Designing a minibinder against a Streptomyces carbohydrate binding domain protein

The target, a carbohydrate binding domain protein from an unclassified Streptomyces: MPSSDRYTNTSVAAAAVTNFESGTGAWSTGAQASAMAQSTEQAHESANSLKLTRSATATGYMVVSGNTDYPVAASTAYILDWWMYANSTAAVYRIDTDWYTSGQAYISTTTGTNVTCTQNAWTHAGPFTITSAATAAFARPALIAVSGSSTGDLVYLDEIYLYQRLWRHQLPMLQSMNRAATR

The starting binder, 65 residues long: MALTEEQKAEDRAETKAALAKEQGKLLALDLSDEIAAGASGEELGELIKNHANFVVSVFETVDKR

The predicted pose of the binder on its target:
């Protein structure tokens, strides 16, 4: 089977960014988290995960990725997928994706899909298809606390992947020229 | 709590099934768009092959976790 130059790399972020085996990287807390740590208490697949502690009960940012950890092409479809472990009875979280230019100027946010966690178990979140903004060069996935969790509650994140698909507009120029000639 | 090897295998299978389903939806949309744009049978065949190669690459990535 010939290797397609359209997709031989299925994740845009380095493993160290997504699996937390080397620490917390450049992830940073938002207002809805009072603490963030690398943890062995719960982990999906490997030995470590990102442990977050709820600071409040409001809807809002728990954690956001580092500024350059998820490089993207503009107007391109990606598949977002991750795992969560929550100790809350019915906590709802989502990942919103903030889009940034190559100069790190904010463009827009794609609001994610709410995911209800099963208490004290790993919950698979995704896969979700999202499309990068027209001028995007970076994604910043951010965990959003939605409902069902309270101050002091815990959520662990692991394996936060953004899978790149080659989109039809990345097909060879000759195919595009042939269709244009027949239109 | 650490996952057993059996639980890890079950989670990988679940992840693969979910990703394959999502990819199938995207393939259907891509095919519809390309047909509307006048794509040739050769171009449609390449699109299908590209989607299949992506699924294989994703499954390999999941298996290496």
């Amino acid at each position: 089977m010939p290797s397609s130059d359209r997709y031989t790399n299925t994740s845009v972020a380095a493993a160290a960014v997504t699996n937390f085996e080397s620490g917390t990287g450049a992830w940073s807390t938002g207002a809805q988290a009072s603490a963030m740590a690398q943890s062995t208490e719960q982990a999906h697949e490997s030995a470590n995960s990102l442990k977050l502690t709820r600071s409040a009960t409001a809807t809002g940012y728990m954690v956001v990725s580092g500024n350059t950890d998820y490089p993207v092409a503009a107007s391109t479809a990606y598949i977002l997928d991750w795992w969560m472990y929550a100790n809350s009875t019915a906590a709802v979280y989502r990942i919103d994706t903030d889009w940034y230019t190559s100069g790190q100027a904010y463009i827009s946010t794609t609001t994610g899909t709410n995911v209800t966690c099963t208490q004290n178990a790993w919950t698979h979140a995704g896969p979700f298809t999202i499309t990068s903004a027209a001028t995007a060069a970076f994604a910043r996935p951010a965990l959003i606390a939605v409902s069902g969790s309270s101050t002091g509650d815990l959520v662990y994140l692991d394996e936060i992947y953004l899978y790149q698909r080659l989109w039809r507009h990345q097909l060879p120029m000759l195919q595009s020229m042939n269709r244009a000639a027949t239109r | 709590m650490a996952l057993t090897e059996e639980q890890k295998a079950e989670d990988r299978a679940e992840t693969k099934a979910a990703l394959a389903k999502e990819q199938g939806k995207l393939l259907a949309l891509d095919l519809s768009d390309e047909i509307a744009a006048g794509a040739s049978g050769e171009e449609l065949g390449e699109l299908i092959k590209n989607h299949a190669n992506f699924v294989v690459s994703v499954f390999e990535t999941v298996d290496k976790r």

The site combines target strands bearing I79, W83, H124, T129 and Y163 with loops bearing H44, E45, P127, E159, R165 and W167. It offers rings and aliphatic groups for packing, flanked by charges. The binder lays two helices across it. Every structure and outcome here is computed, with none measured. Each trial modifies the working design, meaning the best design so far, and is compared with it.

Trial 1. The D11H + L29K variant looks like a better binder in the prediction. On helix 1, binder H11 hydrogen bonds to target H44 and packs against H44 and W83, just as D11 does. Neither leucine nor lysine at binder position 29 makes lasting contact. An imidazole may suit these aromatic neighbors better than a carboxylate, but the contacts are unchanged and neither substitution is tested alone. Both are carried forward.

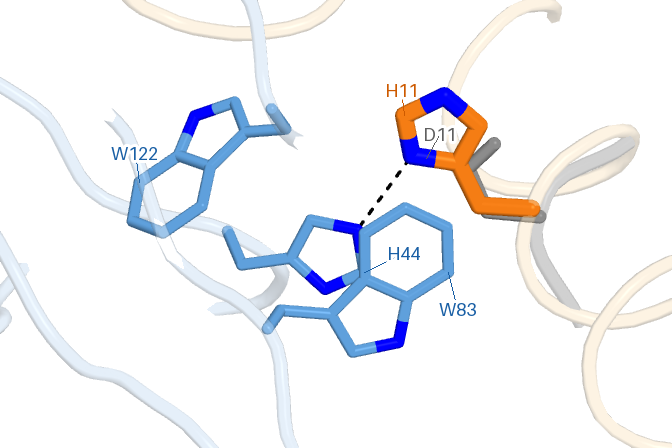
D11H beside target H44, W83 and W122, with the old side chain gray, the new one orange and target residues blue. Dashes in these pictures mark polar contacts in a single prediction; the text goes by what most predictions agree on, which may be fewer bonds.

Trial 2. If L19M + E22Y is introduced, the predicted verdict for binding is impairment. Both positions lie on helix 1. Binder M19 retains the leucine's packing on target P127 and Y163 and adds I79 and D81. Binder Y22 preserves the glutamate's hydrogen bonds to target T129 and extends its packing to F128 and T129. However, binder A18 loses target P127. The longer side chains may disturb the helix's fit despite their wider reach. The pair is dropped.

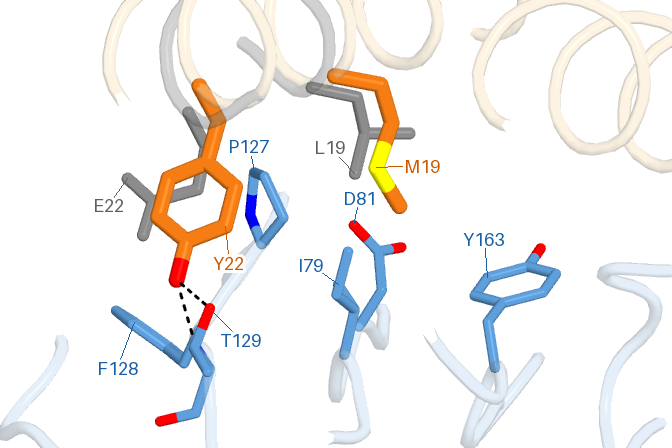
L19M + E22Y with target I79, D81, P127, F128, T129 and Y163.

Trial 3. With R12L + A18E in place, the binder is predicted to underperform the working design by a wide margin. In the working design, binder R12 forms a salt bridge with target E45, and binder A18 rests on target P127. Leucine cannot form that bridge, and glutamate brings bulk and charge toward a nonpolar ring. Either could be costly, but the variant cannot be placed reliably, so its contacts are unknown. Neither substitution is kept.

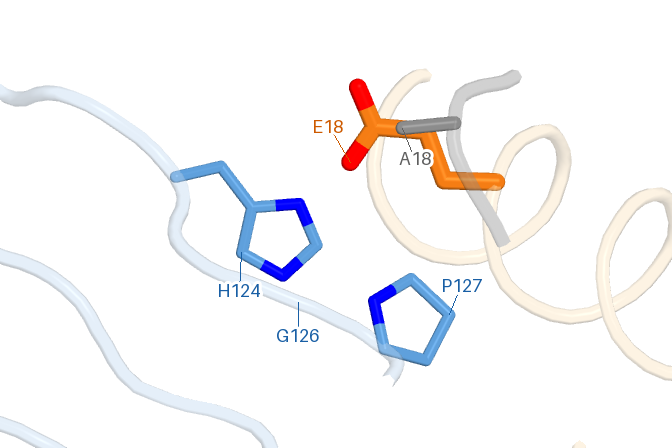
A18E near target H124, G126 and P127.

Trial 4. The binder with T15L + N50V is a much weaker predicted hit than the working design. Binder T15 packs against target H124, while N50, on helix 2, packs against target Y7 and hydrogen bonds to it. Both replacements remove polar groups, which may matter, though the variant's position on the target is too uncertain to tell. The working design stands.

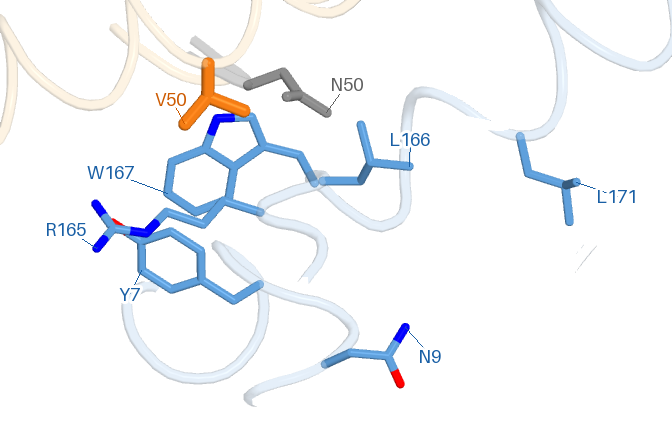
N50V among target Y7, N9, R165, L166 and W167.

Trial 5. The E22Q + R65Q variant looks like a worse binder in the model. Binder E22 hydrogen bonds to target T129. The binder's terminal R65 forms a salt bridge with target E159, hydrogen bonds to Y163 and packs on E45 and Y161. Glutamine stays polar but carries no charge, so the bridge is impossible. This is a plausible cost, although no dependable binding arrangement emerges to confirm it. Both are discarded.

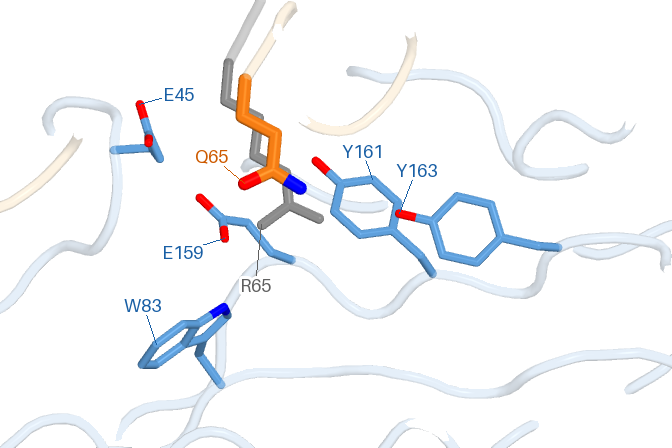
R65Q with target E45, E159, Y161 and Y163.

Trial 6. If K8F + N50Q is introduced, the computed verdict is severe impairment. Binder K8 lies against target E45 and hydrogen bonds to its backbone, which a phenylalanine side chain cannot do. Glutamine at binder position 50 keeps the amide that meets target Y7, but on a longer arm. The variant has no trustworthy placement, and the two effects cannot be separated. It is set aside.

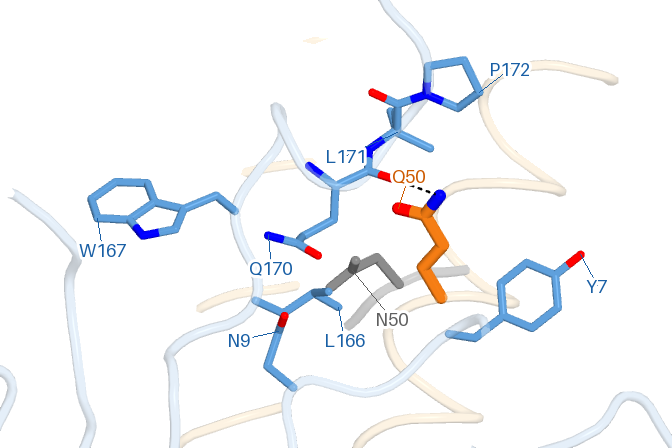
N50Q near target Y7, N9, L166 and W167.

Trial 7. With A17K + Q23V in place, the binder is expected to outperform the working design by a large margin. Binder position 17 has no persistent contact before or after. Binder Q23 only grazes target I79 and R165, and V23 grazes just I79. Elsewhere, binder E34 gains a salt bridge with target R179 and binder T61 gains packing on target Y161, while binder S57 loses target N9. Contacts at the substituted positions do not explain so large a gain, and the effect may be indirect. Both substitutions join the working design.

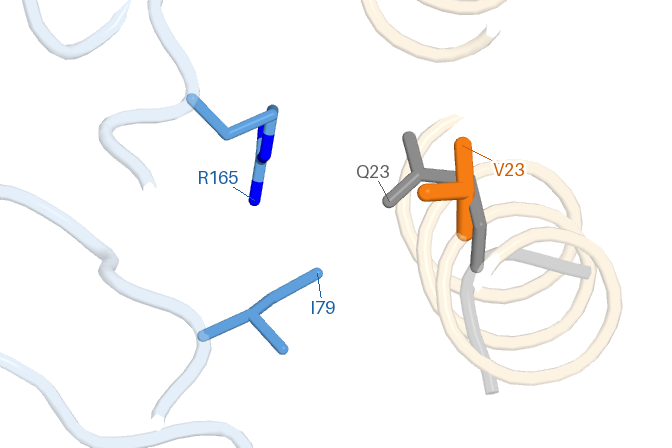
Q23V beside target I79 and R165.

Trial 8. The binder with A18G is a comparable predicted hit to the working design. Without its methyl group, binder position 18 only brushes target P127. Binder T15 also loses its packing on target H124, and binder L26 its packing on target T129. These contacts appear dispensable here, since the prediction holds without them. With nothing gained, alanine stays.

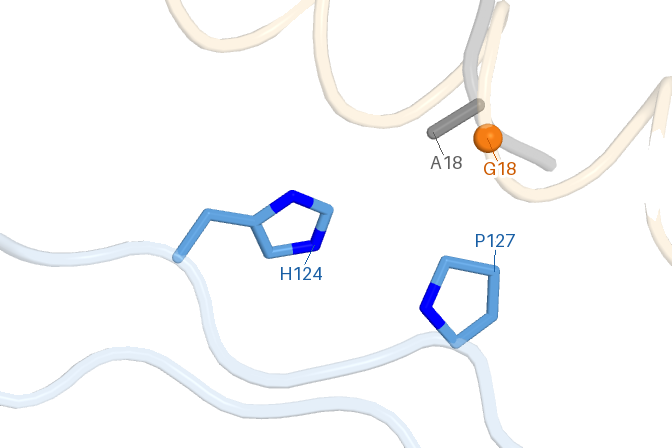
A18G next to target H124 and P127.

Trial 9. The N50D variant looks like a better binder in the calculation. Binder N50 packs on target Y7 and W167. D50 retains W167, gives up Y7 and forms a salt bridge with target R6. Aspartate has nearly the shape of asparagine, so the gain probably comes from placing negative charge near a basic part of the target. The valine and glutamine tried earlier offer no such charge, though each came with a second substitution. D50 is carried forward.

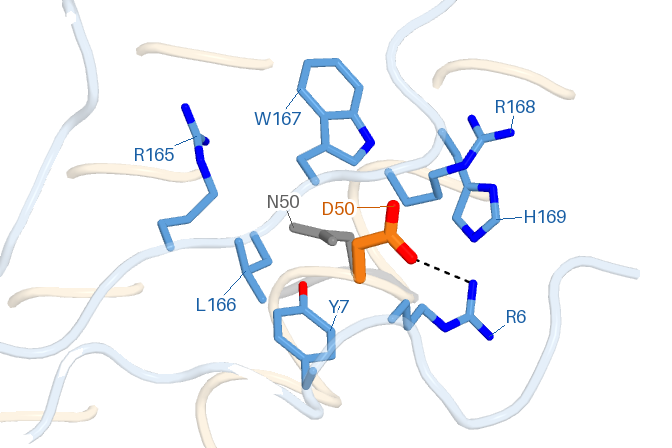
N50D with target R6, Y7, R165, W167 and R168.

Trial 10. If D30Q + G38A is introduced, the modelled verdict is a large impairment. Binder D30 forms a salt bridge with target R165, whereas Q30 only packs on target W167. Binder position 38, in the loop between the helices, makes no lasting contact either way. The binder shifts on the target: its L26 gains packing on R165 and its E34 a bridge to R168, but its L47 and D50 lose W167 and its N53 loses Y7. The missing R165 bridge is a likely cause, although replacing a flexible glycine could also strain the loop. Neither is retained.

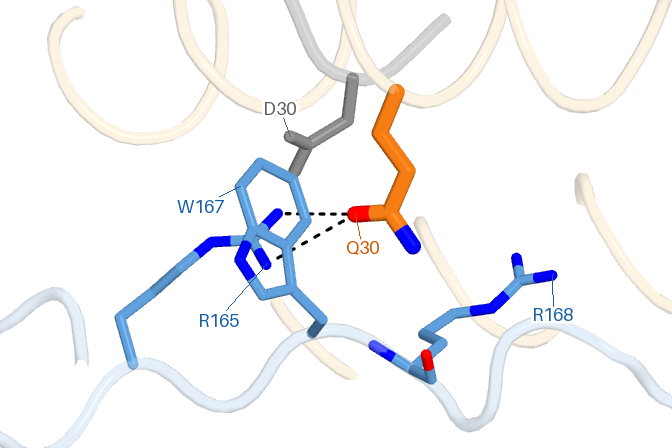
D30Q near target R165, W167 and R168.

Trial 11. With E34R + I48V in place, the binder outperforms the working design in the prediction. Binder E34, by now packing on target W167, gives way to an arginine with no stable contact. Binder position 48, on helix 2, has none before or after. Further along that helix, N53 gains packing on target R6 and S57 on target T10. Helix 2 may sit better, but the contacts do not show which substitution is responsible. Both are adopted.

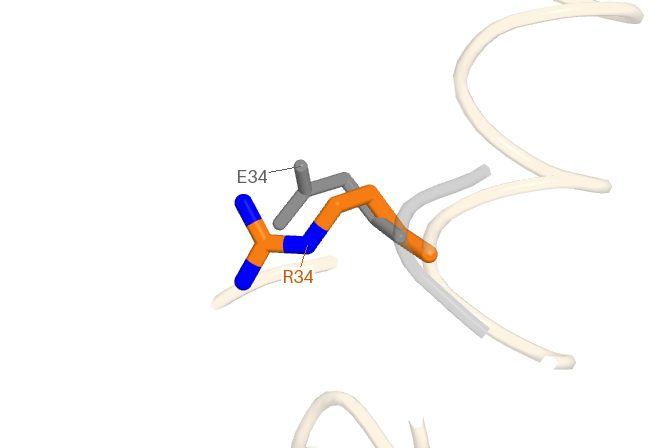
E34R, with the old binder laid onto the new pose and no target residue close enough to draw.

Trial 12. The binder with E22Y + R65K is a far weaker computed hit than the working design. Binder Y22 again preserves the hydrogen bonds to target T129. Binder K65 still packs on target E45 but loses the arginine's salt bridge to E159, perhaps because lysine is shorter and lacks the broad guanidinium group. Binder A18 loses target P127, as in trial 2, and binder L19 loses target D81 and Y163. A new hydrogen bond from binder S57 to the backbone of target N9 evidently does not compensate. The pair is dropped.

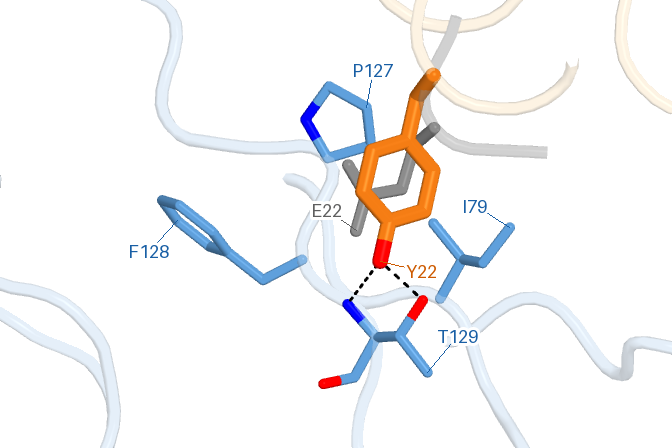
E22Y against target I79, P127, F128 and T129.

Trial 13. The E14Q variant looks like neither a better nor a worse binder in the model. Both side chains, on binder helix 1, make only glancing contact with target W83 and H124, so charge at this edge seems to matter little. Binder N53 loses its packing on target R6 without evident cost. E14 remains.

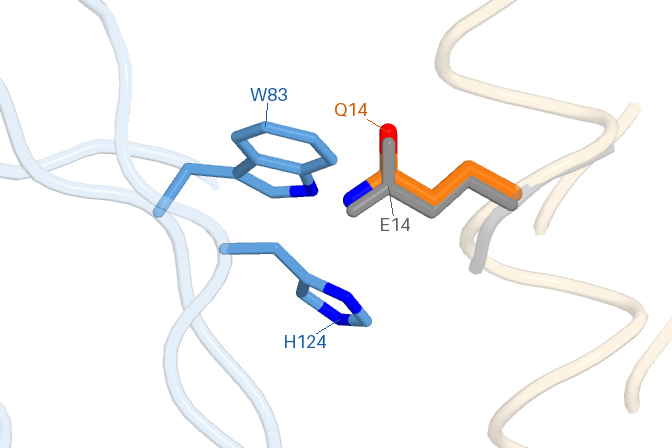
E14Q beside target W83 and H124.

Trial 14. If E22Y + R65H is introduced, the expected verdict is marked impairment. Histidine is short and mostly neutral, a poor replacement for the binder arginine that pairs with target E159. Tyrosine again adds bulk where binder E22 meets target I79, P127 and T129. These explanations remain inferences, since the variant's placement is unreliable. The working design is unchanged.

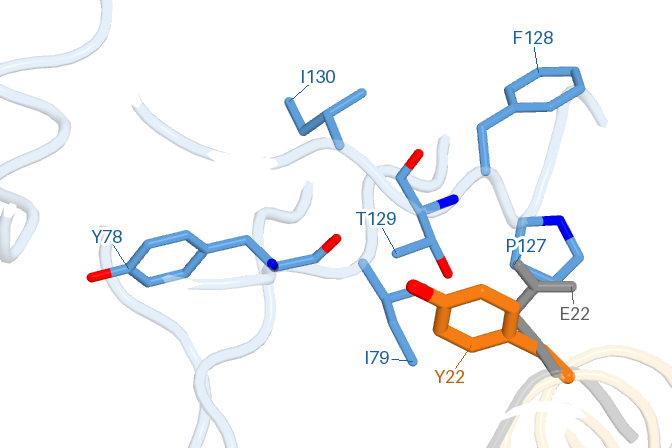
E22Y near target I79, P127, F128 and T129, with the variant laid onto the earlier design's pose.

Trial 15. With V58F + R65Q in place, the binder is predicted to underperform the working design badly. On helix 2, F58 keeps the valine's packing on target Y163 and also reaches I79. Binder Q65 touches target Y161 in place of E45 and E159, and the salt bridge disappears. The binder moves, its L19 losing target D81, its D50 losing target W167 and its H51 losing a hydrogen bond to target R165. The larger ring, the lost charge or both may unseat it. Neither is kept.

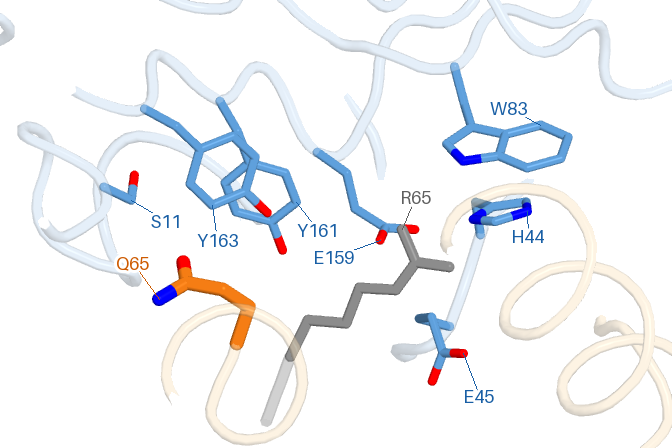
R65Q with target H44, E45, E159, Y161 and Y163.

Trial 16. The binder with L26I is a much weaker predicted hit than the working design. On helix 1, L26 packs on target I79 and R165. Isoleucine keeps I79 but trades R165 for T129, and binder L19 loses target D81. The two side chains are isomers, so this lone substitution points to shape: branching next to the backbone probably takes away the reach toward R165. Leucine stays.

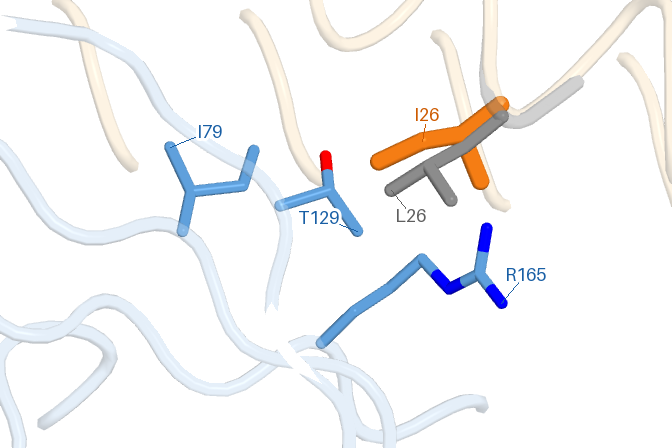
L26I among target I79, T129 and R165.

Trial 17. The L19F + E22F variant looks like a far worse binder in the prediction. Binder F19 adds target I79 to the leucine's contacts with D81, P127 and Y163. Binder F22 still packs on target I79 and P127 but loses the hydrogen bonds to T129. Binder T15 and H51 also lose their hydrogen bonds to target W83 and R165, respectively, and binder A18 loses target P127. As with the larger pair in trial 2, crowding may be at work. Both are discarded.

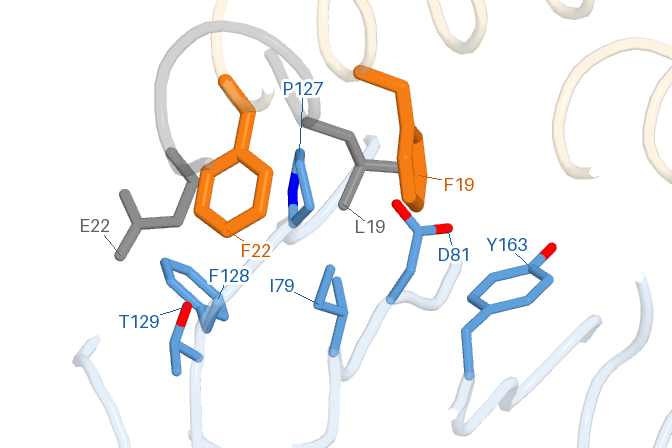
L19F + E22F with target I79, D81, P127, F128, T129 and Y163.

The best design overall comes from trial 11 and carries D11H + A17K + Q23V + L29K + E34R + I48V + N50D. It is predicted to bind far better than the starting design, with a confidently modelled interface.

Its sequence: MALTEEQKAEHRAETKKALAKEVGKLLAKDLSDRIAAGASGEELGELVKDHANFVVSVFETVDKR

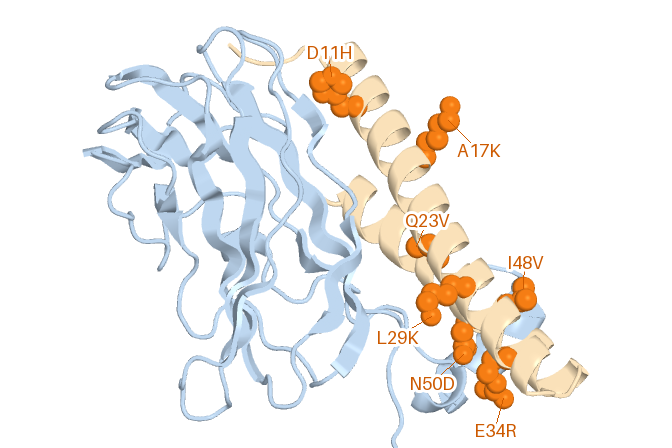
The final complex, with the target pale blue, the binder pale orange and side chains that differ from the start shown as orange spheres.

The predictions favor a closely fitted nonpolar center. Binder L19, L26, F54 and V58 cover target I79, P127, Y163 and R165, with the clearest evidence for leucine at position 26. Nearby, binder H11 meets target H44 and W83, and binder L47 and H51 lie against target W167.

Around that center, the predictions favor complementary polar groups: binder K8 and R12 at target E45, binder E22 at target T129, binder D30 at target R165 and binder R65 at target E159. Most of this evidence comes from paired substitutions, so the individual contributions are uncertain. Aspartate at binder position 50 helps on its own, although in the final model it packs on target W167 without the R6 bridge.

The predictions argue against isoleucine at binder position 26, and against variants that enlarge positions 19, 22 or 58 or replace R65, even when packing is added. Binder position 14 tolerates glutamine and position 18 tolerates glycine. Positions with little direct contact deserve attention too, since the largest predicted gain comes from such a pair, A17K + Q23V.